# Interface edits in a nanobody designed against a *Sphaerobacter* response regulator receiver protein

Target, a response regulator receiver protein from *Sphaerobacter* (possibly a single domain of it): MQYSHAMKDVAMQFVLLDPNPDSAAEVRYVLSEAGHDVALATTIDEACRAAVLTSPDAVLVSTTATQIDVRLLRDKLQQLNYTGPILRIEPGME

Starting binder, a nanobody of 125 residues: QVQLVESGGGVVQTGDSLMLSCTVSGHIPGLLAYGWFRQTPRKQREFVAAIFYASGRTIYGNSVKGRFTVSRDNAKNMVYLRMNSLKPEDTAVYFCAVHLPRPGRLPDVDAYDYWGQGTQVTVSS

Co-folded model of the target and the binder:
Amino acid sequence: MQYSHAMKDVAMQFVLLDPNPDSAAEVRYVLSEAGHDVALATTIDEACRAAVLTSPDAVLVSTTATQIDVRLLRDKLQQLNYTGPILRIEPGME
Amino acid sequence: QVQLVESGGGVVQTGDSLMLSCTVSGHIPGLLAYGWFRQTPRKQREFVAAIFYASGRTIYGNSVKGRFTVSRDNAKNMVYLRMNSLKPEDTAVYFCAVHLPRPGRLPDVDAYDYWGQGTQVTVSS
């Protein structure tokens, strides 16, 4: 099996909400190596602005972001007409 | 300034195990991963293993997969390489290194920003 041809990824857009820079760096590295684009955000407001600017396929919330109110994030994103998934992610999960 | 110091090298026999340590000192403003590389005379540095700082997820070079284990202790600023089932082909100077969060694949030598001085491992037959 020729992995290089079978590993061709469809490029996706993500917004990553993670106030921890070490965790964010790893997640962005892994997603970028898979061919995806990642906009970083450290606060809910930054994530919302990034979502408007990049129209992401998913909004990712780091599991290390225990202080982030995901319900508030969802409500604000819905007010901005974002209807995509909001997913929890941890470094190393992929 | 950031300094990396390897230790634990030595002369061992085929089939032996050895553990290398790397002490990382100084302030690193952001850190993606630690790496281990090795070099023999006349050859470029070869990727051995890497470990992500945040998660502890690991990546290995094909020649050492299943025999070597990289680990780290972030509280002590230490990274380790446990080498089992050593072969004469593993004889090299082993270097630890730090990859900052910038472009560059973990196996690529050019991706690493800080390097230790190296420690010699010699495996006799």

The site centred on a helical stretch of the target, where the acidic Asp22 and Glu26 lay beside Ser23, Ala25 and the aromatic Tyr29, with the loop residues Pro91 and Gly92 nearby. All three of the binder's complementarity-determining loops (CDR1, CDR2 and CDR3) touched this surface. Residues are numbered sequentially along each chain, not by an antibody scheme.

Every structure and outcome described here was computed, and no affinity was measured. Each step edited the best design up to that point, called the parent sequence, and was judged against it.

## The loops facing target Ala25, Glu26 and Tyr29

Step 1 made the edit F52Y in CDR2, where Phe52 rested against target Glu26 and Tyr29. The edit was predicted to strongly disfavor complex formation and was discarded. The variant could not be placed reliably on the target. Since tyrosine adds only a hydroxyl, the ring tip may have had no room for it, or no polar partner to repay its burial.

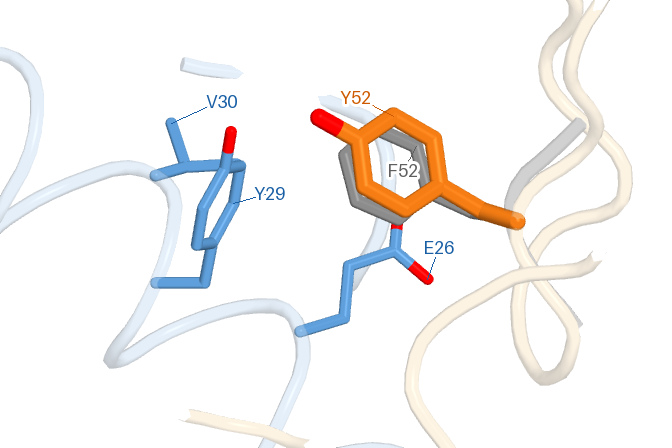
F52Y, with the old side chain in gray, the new one in orange, and target Glu26, Tyr29 and Val30 in blue. These views use one predicted model apiece and draw its polar contacts as dashes; the description keeps to bonds found in a majority of the models.

Step 2 combined L32F and R105H. Leu32 of CDR1 lay across target Ala25, Glu26 and Tyr29, while Arg105 of CDR3 only grazed target Tyr29 and Glu33. Once the pair was introduced, the modelled interaction weakened sharply, and neither edit was kept. No dependable complex emerged. A rigid ring may have crowded the space that leucine filled, although the effects of the two edits could not be separated.

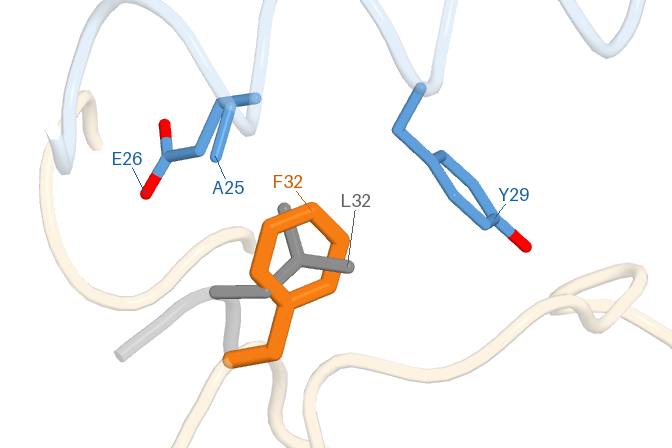
L32F beside target Ala25, Glu26 and Tyr29.

Step 3 introduced P101K in CDR3, whose Pro101 touched target Ala25. Per the model, binding moved downward, so the parent sequence stood. The variant's position was too uncertain to assign contacts. Proline restricts the backbone, and a flexible lysine may have loosened the loop.

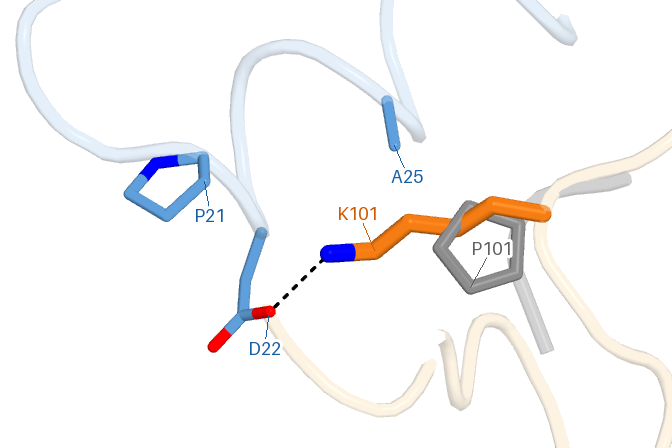
P101K near target Pro21, Asp22 and Ala25.

Step 4 paired L32K, at the leucine covering target Ala25, Glu26 and Tyr29, with A54T, at a CDR2 alanine lying against target Asp22 and Ser23. Applied to the parent sequence, the pair heavily disfavored predicted binding and was dropped. No credible binding mode remained. Burying a charge in place of leucine was a plausible cost, but the branched threonine may also have contributed.

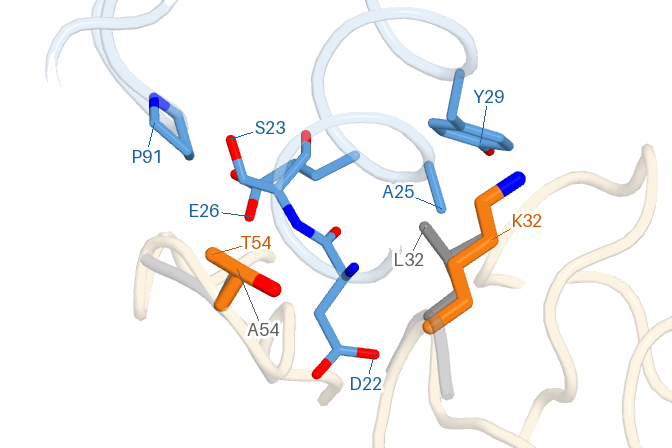
L32K and A54T laid onto the earlier design's pose, with target Asp22, Ser23, Ala25, Glu26, Tyr29 and Pro91.

Step 5 made G104Y in CDR3, where Gly104 only brushed target Tyr29. Modeling suggested that the binder lost much of its affinity, and glycine was retained. The complex was no longer well defined. Glycine permits backbone angles that strain other residues, so its role may have been to shape the loop.

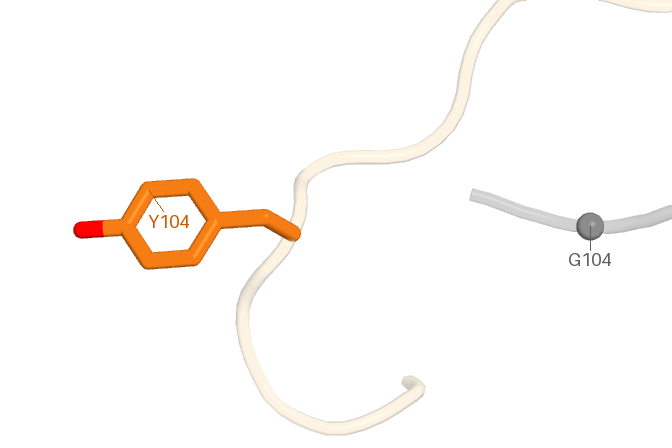
G104Y laid onto the earlier design's pose, with no target residue close enough to be drawn.

Step 6 introduced L32P and F52D, replacing side chains that both met target Glu26 and Tyr29. The pair was predicted to strongly disfavor complex formation and was rejected. Again the binder had no reliable placement. Either edit could have been responsible, since proline can distort a loop and aspartate would replace aromatic packing with a negative charge beside target Glu26.

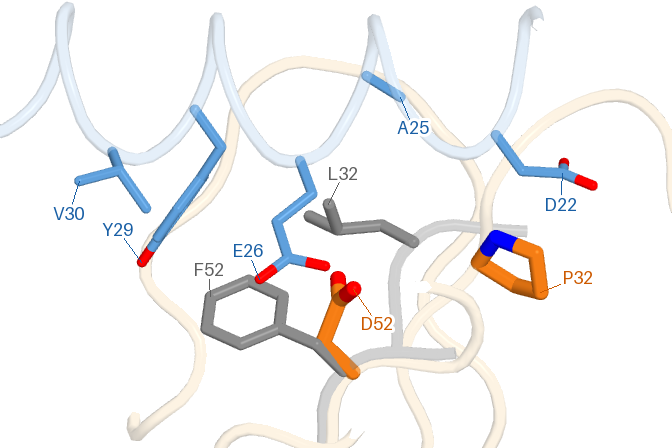
L32P and F52D laid onto the earlier design's pose, with target Asp22, Ala25, Glu26, Tyr29 and Val30.

## CDR2 between the target's helix and loops

Step 7 made R57N at the binder arginine that leaned on target Gly92. With this edit, the computed interaction persisted essentially unaltered, and the parent sequence kept its arginine. Asn57 only skimmed target Glu26 and Gly92, which suggested that the original contact contributed little.

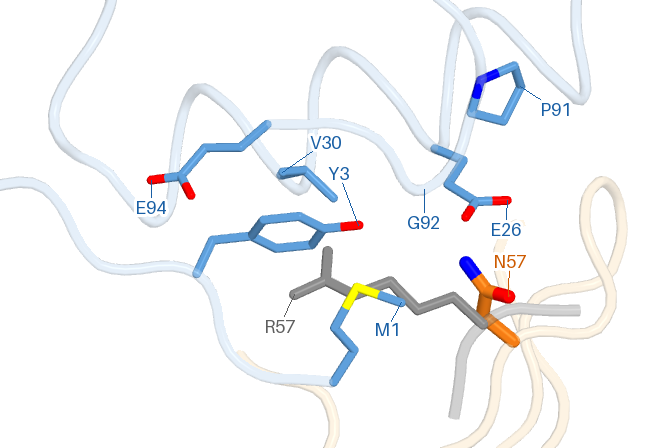
R57N among target residues including Glu26, Pro91, Gly92 and Glu94.

Step 8 combined Y53K and A54Y. Binder Tyr53 had contacted target Asp22, and binder Ala54 had contacted target Asp22 and Ser23. Per the model, binding moved upward, and the variant became the parent sequence. Lys53 stayed against target Asp22 and formed a salt bridge with it, while Tyr54 kept the alanine's contacts and extended to target Thr64 and Pro91. The backbones of binder Gly30 and Leu31 gained hydrogen bonds to target Asp22, binder Arg57 reached target Glu94, and binder Ser55 lost contact with target Pro91. Either the charge pairing or the larger ring could have explained the gain.

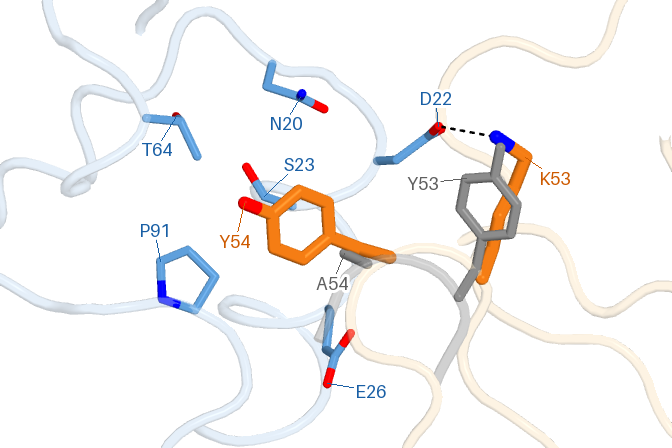
Y53K and A54Y with target Asn20, Asp22, Ser23, Glu26, Thr64 and Pro91.

## Loop backbones and hydrogen bonds along the helix

Step 9 applied P101K to the new parent sequence, in which binder Pro101 still touched target Ala25. The edit disfavored predicted binding and was not kept. Lys101 preserved that contact, hydrogen-bonded to the backbone of target Pro21 and formed a salt bridge with target Asp22. Binder Arg105 also paired with target Glu33, while binder Leu31 lost its bond to target Asp22. The added polar contacts may not have repaid the loss of proline's rigidity and the cost of stripping water from charged groups.

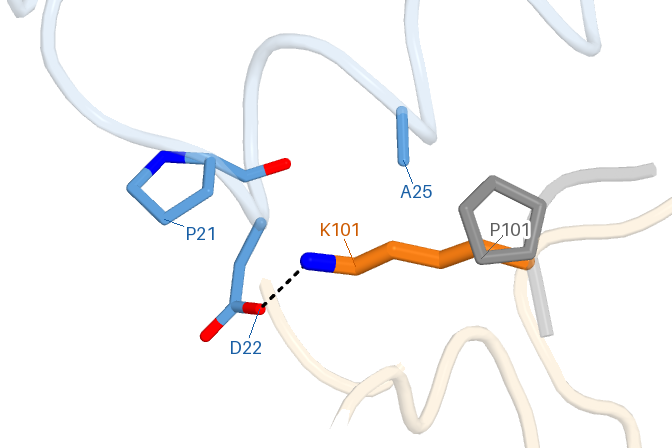
P101K beside target Pro21, Asp22 and Ala25.

Step 10 made G30H and G104W. Binder Gly30 bonded through its backbone to target Asp22, and binder Gly104 lay at the edge of target Tyr29. Modeling suggested a large loss of affinity, and both glycines stayed. No trustworthy arrangement was found. The result echoed step 5, although the histidine's share in it was unknown.

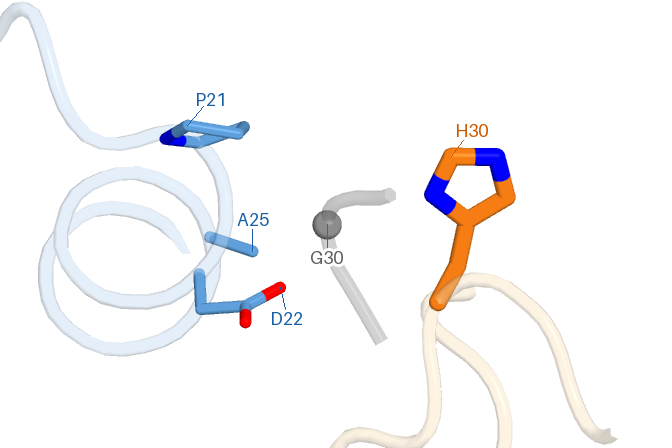
G30H near target Pro21, Asp22 and Ala25.

Step 11 introduced S55Q in CDR2, where Ser55 hydrogen-bonded to target Glu26 through both backbone and side chain. The edit was predicted to severely disfavor complex formation and was discarded. The variant's contacts could not be established. A short hydroxyl and a backbone amide can hold a carboxylate together, and glutamine was probably too long to reproduce that geometry.

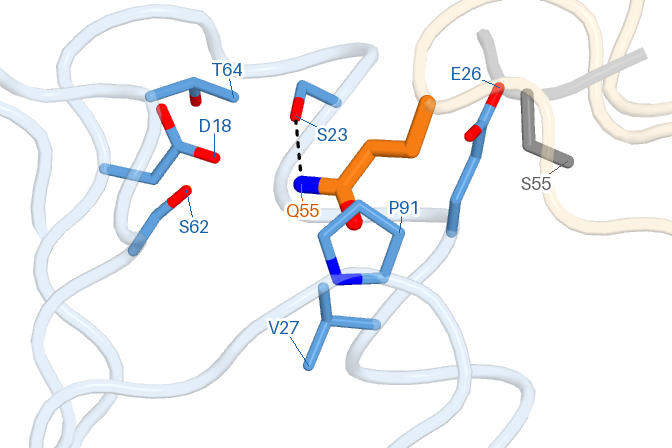
S55Q among target residues including Ser23, Glu26, Thr64 and Pro91.

Step 12 made L106P in CDR3, where Leu106 lay against target Tyr29 and hydrogen-bonded to it through the backbone. Once proline was introduced, the modelled interaction weakened, so leucine remained. Pro106 still touched the tyrosine but lacked the hydrogen bond, plausibly because proline has no amide hydrogen to donate. Binder Leu31 also lost its bond to target Asp22, and binder Arg57 its contact with target Gly92.

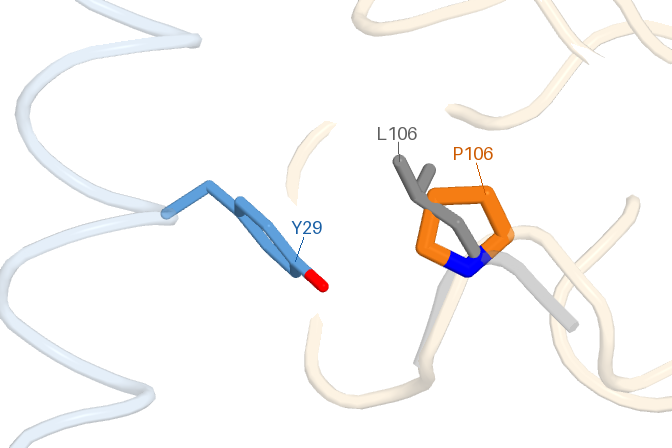
L106P against target Tyr29.

## CDR1 and CDR2 around target Asp22

Step 13 introduced L31T in CDR1, where the backbone of Leu31 bonded to target Asp22. Computed binding moved upward, and the edit entered the parent sequence. Thr31 made only marginal contact with that aspartate, binder Gly30 lost its bond to it, and binder Arg57 left target Glu94. These losses did not explain the improvement.

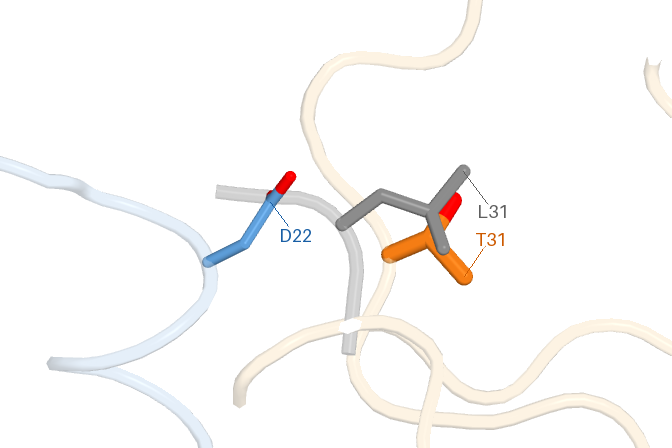
L31T beside target Asp22.

Step 14 made K53Y, restoring the starting residue where binder Lys53 formed a salt bridge with target Asp22. Applied to the parent sequence, the edit favored predicted binding and was carried forward. Tyr53 rested against the aspartate, to which binder His27 and the backbone of binder Gly30 now hydrogen-bonded. Binder Pro29 met target Pro21, while binder Pro101 left target Ala25. The salt bridge was therefore dispensable, perhaps because CDR1 satisfied the carboxylate instead. This pointed to A54Y as the source of the gain in step 8, although binder Thr31 had since changed the background.

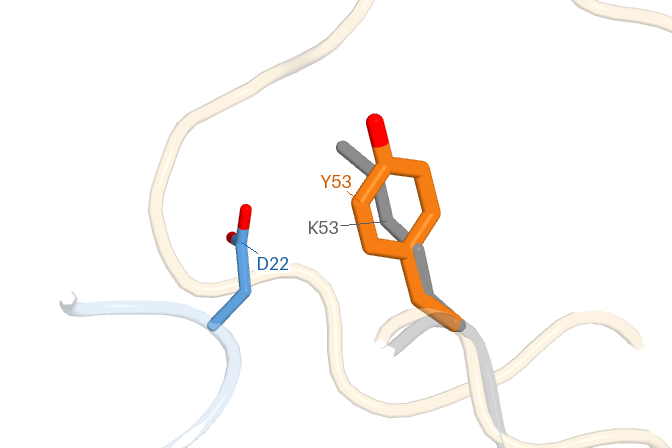
K53Y beside target Asp22.

Step 15 introduced Y54H at the binder tyrosine spanning target Asp22, Ser23, Thr64 and Pro91. Modeling suggested that the binder lost affinity, and the edit was dropped. His54 kept all of these partners except target Thr64, which the smaller ring was probably too short to reach.

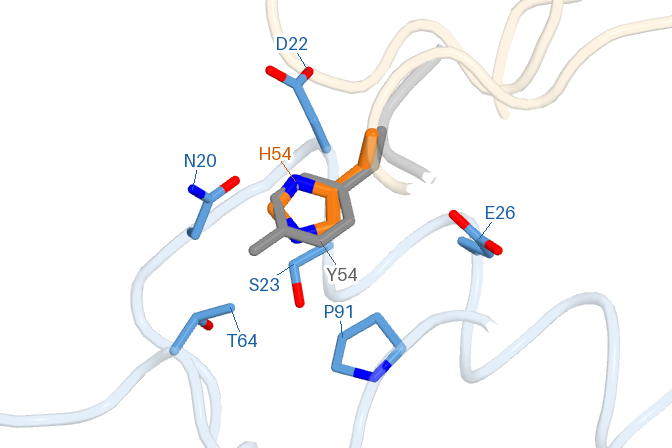
Y54H with target Asn20, Asp22, Ser23, Glu26, Thr64 and Pro91.

## The Tyr29 and Pro91 sides of the target site

Step 16 applied G104Y to the current parent sequence, where binder Gly104 still made only glancing contact with target Tyr29. The edit was predicted to strongly disfavor complex formation and was rejected. Tyr104 engaged that residue no more than glycine had, and binder Pro101 regained contact with target Ala25. The contacts did not account for the loss, which left loop strain as a possible cause.

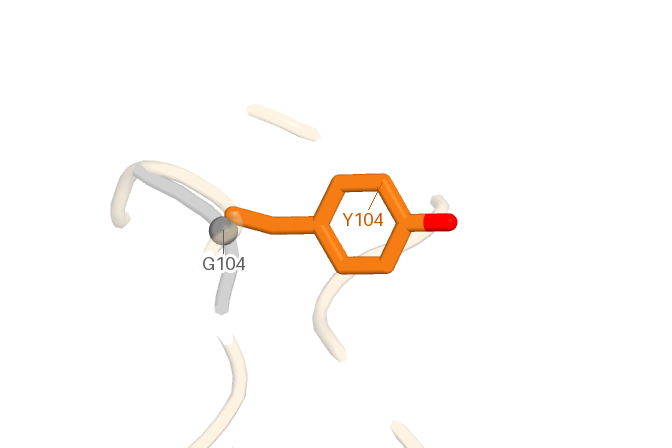
G104Y, with no target residue near enough to be drawn.

Step 17 made Y54S, replacing the binder ring that linked target Asp22 and Ser23 to target Thr64 and Pro91. With serine in place, the computed interaction weakened, and tyrosine was retained. Ser54 touched only target Asp22 and Ser23. Binder Ser55 regained target Pro91 and binder Arg57 hydrogen-bonded to the backbone of target Gly92, but these contacts apparently did not make up for the lost reach.

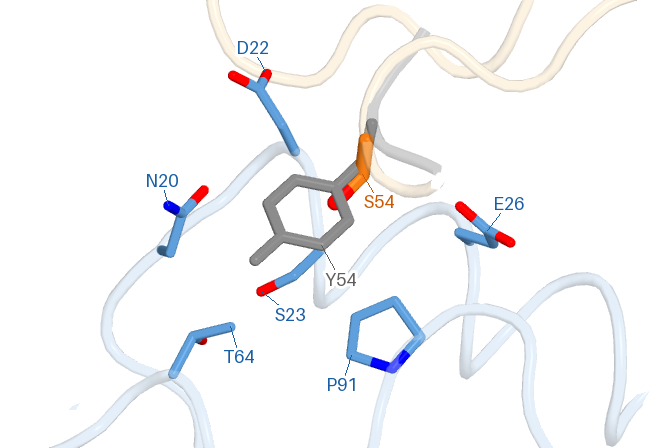
Y54S with target Asn20, Asp22, Ser23, Glu26, Thr64 and Pro91.

Step 18 combined P29K and F52Y. Binder Pro29 sat against target Pro21, and binder Phe52 against target Glu26 and Tyr29. Per the model, binding moved steeply downward, and the parent sequence stood. No reliable complex was obtained. F52Y alone had produced a large predicted loss in step 1 and may have sufficed here, so the effect of P29K remained unresolved.

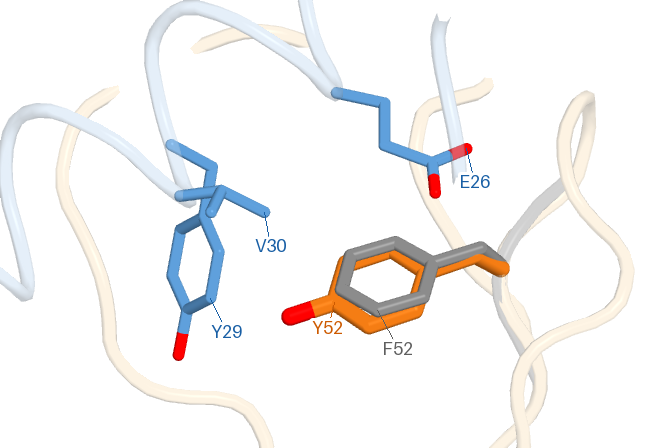
F52Y laid onto the earlier design's pose, with target Glu26, Tyr29 and Val30.

## The interface as a whole

The best design overall was the product of step 14: QVQLVESGGGVVQTGDSLMLSCTVSGHIPGTLAYGWFRQTPRKQREFVAAIFYYSGRTIYGNSVKGRFTVSRDNAKNMVYLRMNSLKPEDTAVYFCAVHLPRPGRLPDVDAYDYWGQGTQVTVSS

It differed from the start only by L31T and A54Y, yet its predicted binding was far better and its interface was modelled with confidence.

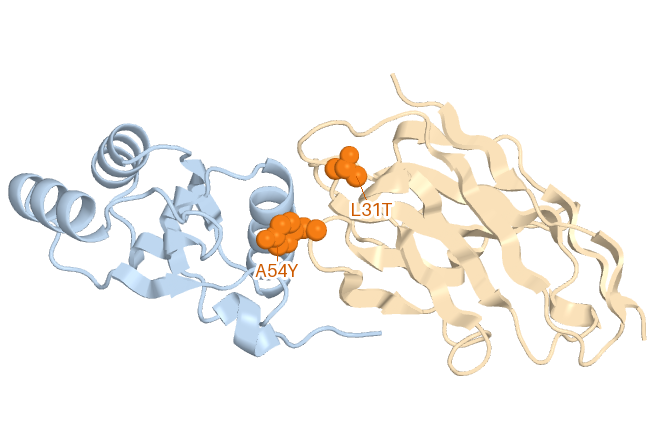
The whole final complex, with the target in pale blue, the binder in pale orange and the side chains that differ from the start as orange spheres.

The predictions favored a binder with a closely fitted hydrophobic centre, Leu32 and Phe52, over the patch formed by target Ala25, Glu26 and Tyr29. Beside it, they favored the small hydroxyl of binder Ser55 to hold target Glu26, and binder Leu106 to offer target Tyr29 both packing and a backbone hydrogen bond. At binder position 54 they preferred tyrosine, which reached target Thr64 where alanine, histidine and serine did not. Near target Asp22, they preferred tyrosine to lysine at binder position 53 and threonine to leucine at position 31. Binder Arg57 tolerated asparagine, while binder Arg105, which ended in a salt bridge with target Glu33, was never edited alone.

The predictions disfavored a hydroxyl on binder Phe52, a longer side chain at position 55, an aromatic residue in place of Gly104, lysine in place of Pro101 and proline at position 106. Every replacement of binder Leu32 also fared poorly, though always alongside another edit. Despite the site's acidic residues, added salt bridges were no guarantee of better predicted binding, and the computed preference was for keeping the central contacts and the CDR3 backbone intact while extending aromatic packing toward the target's loops.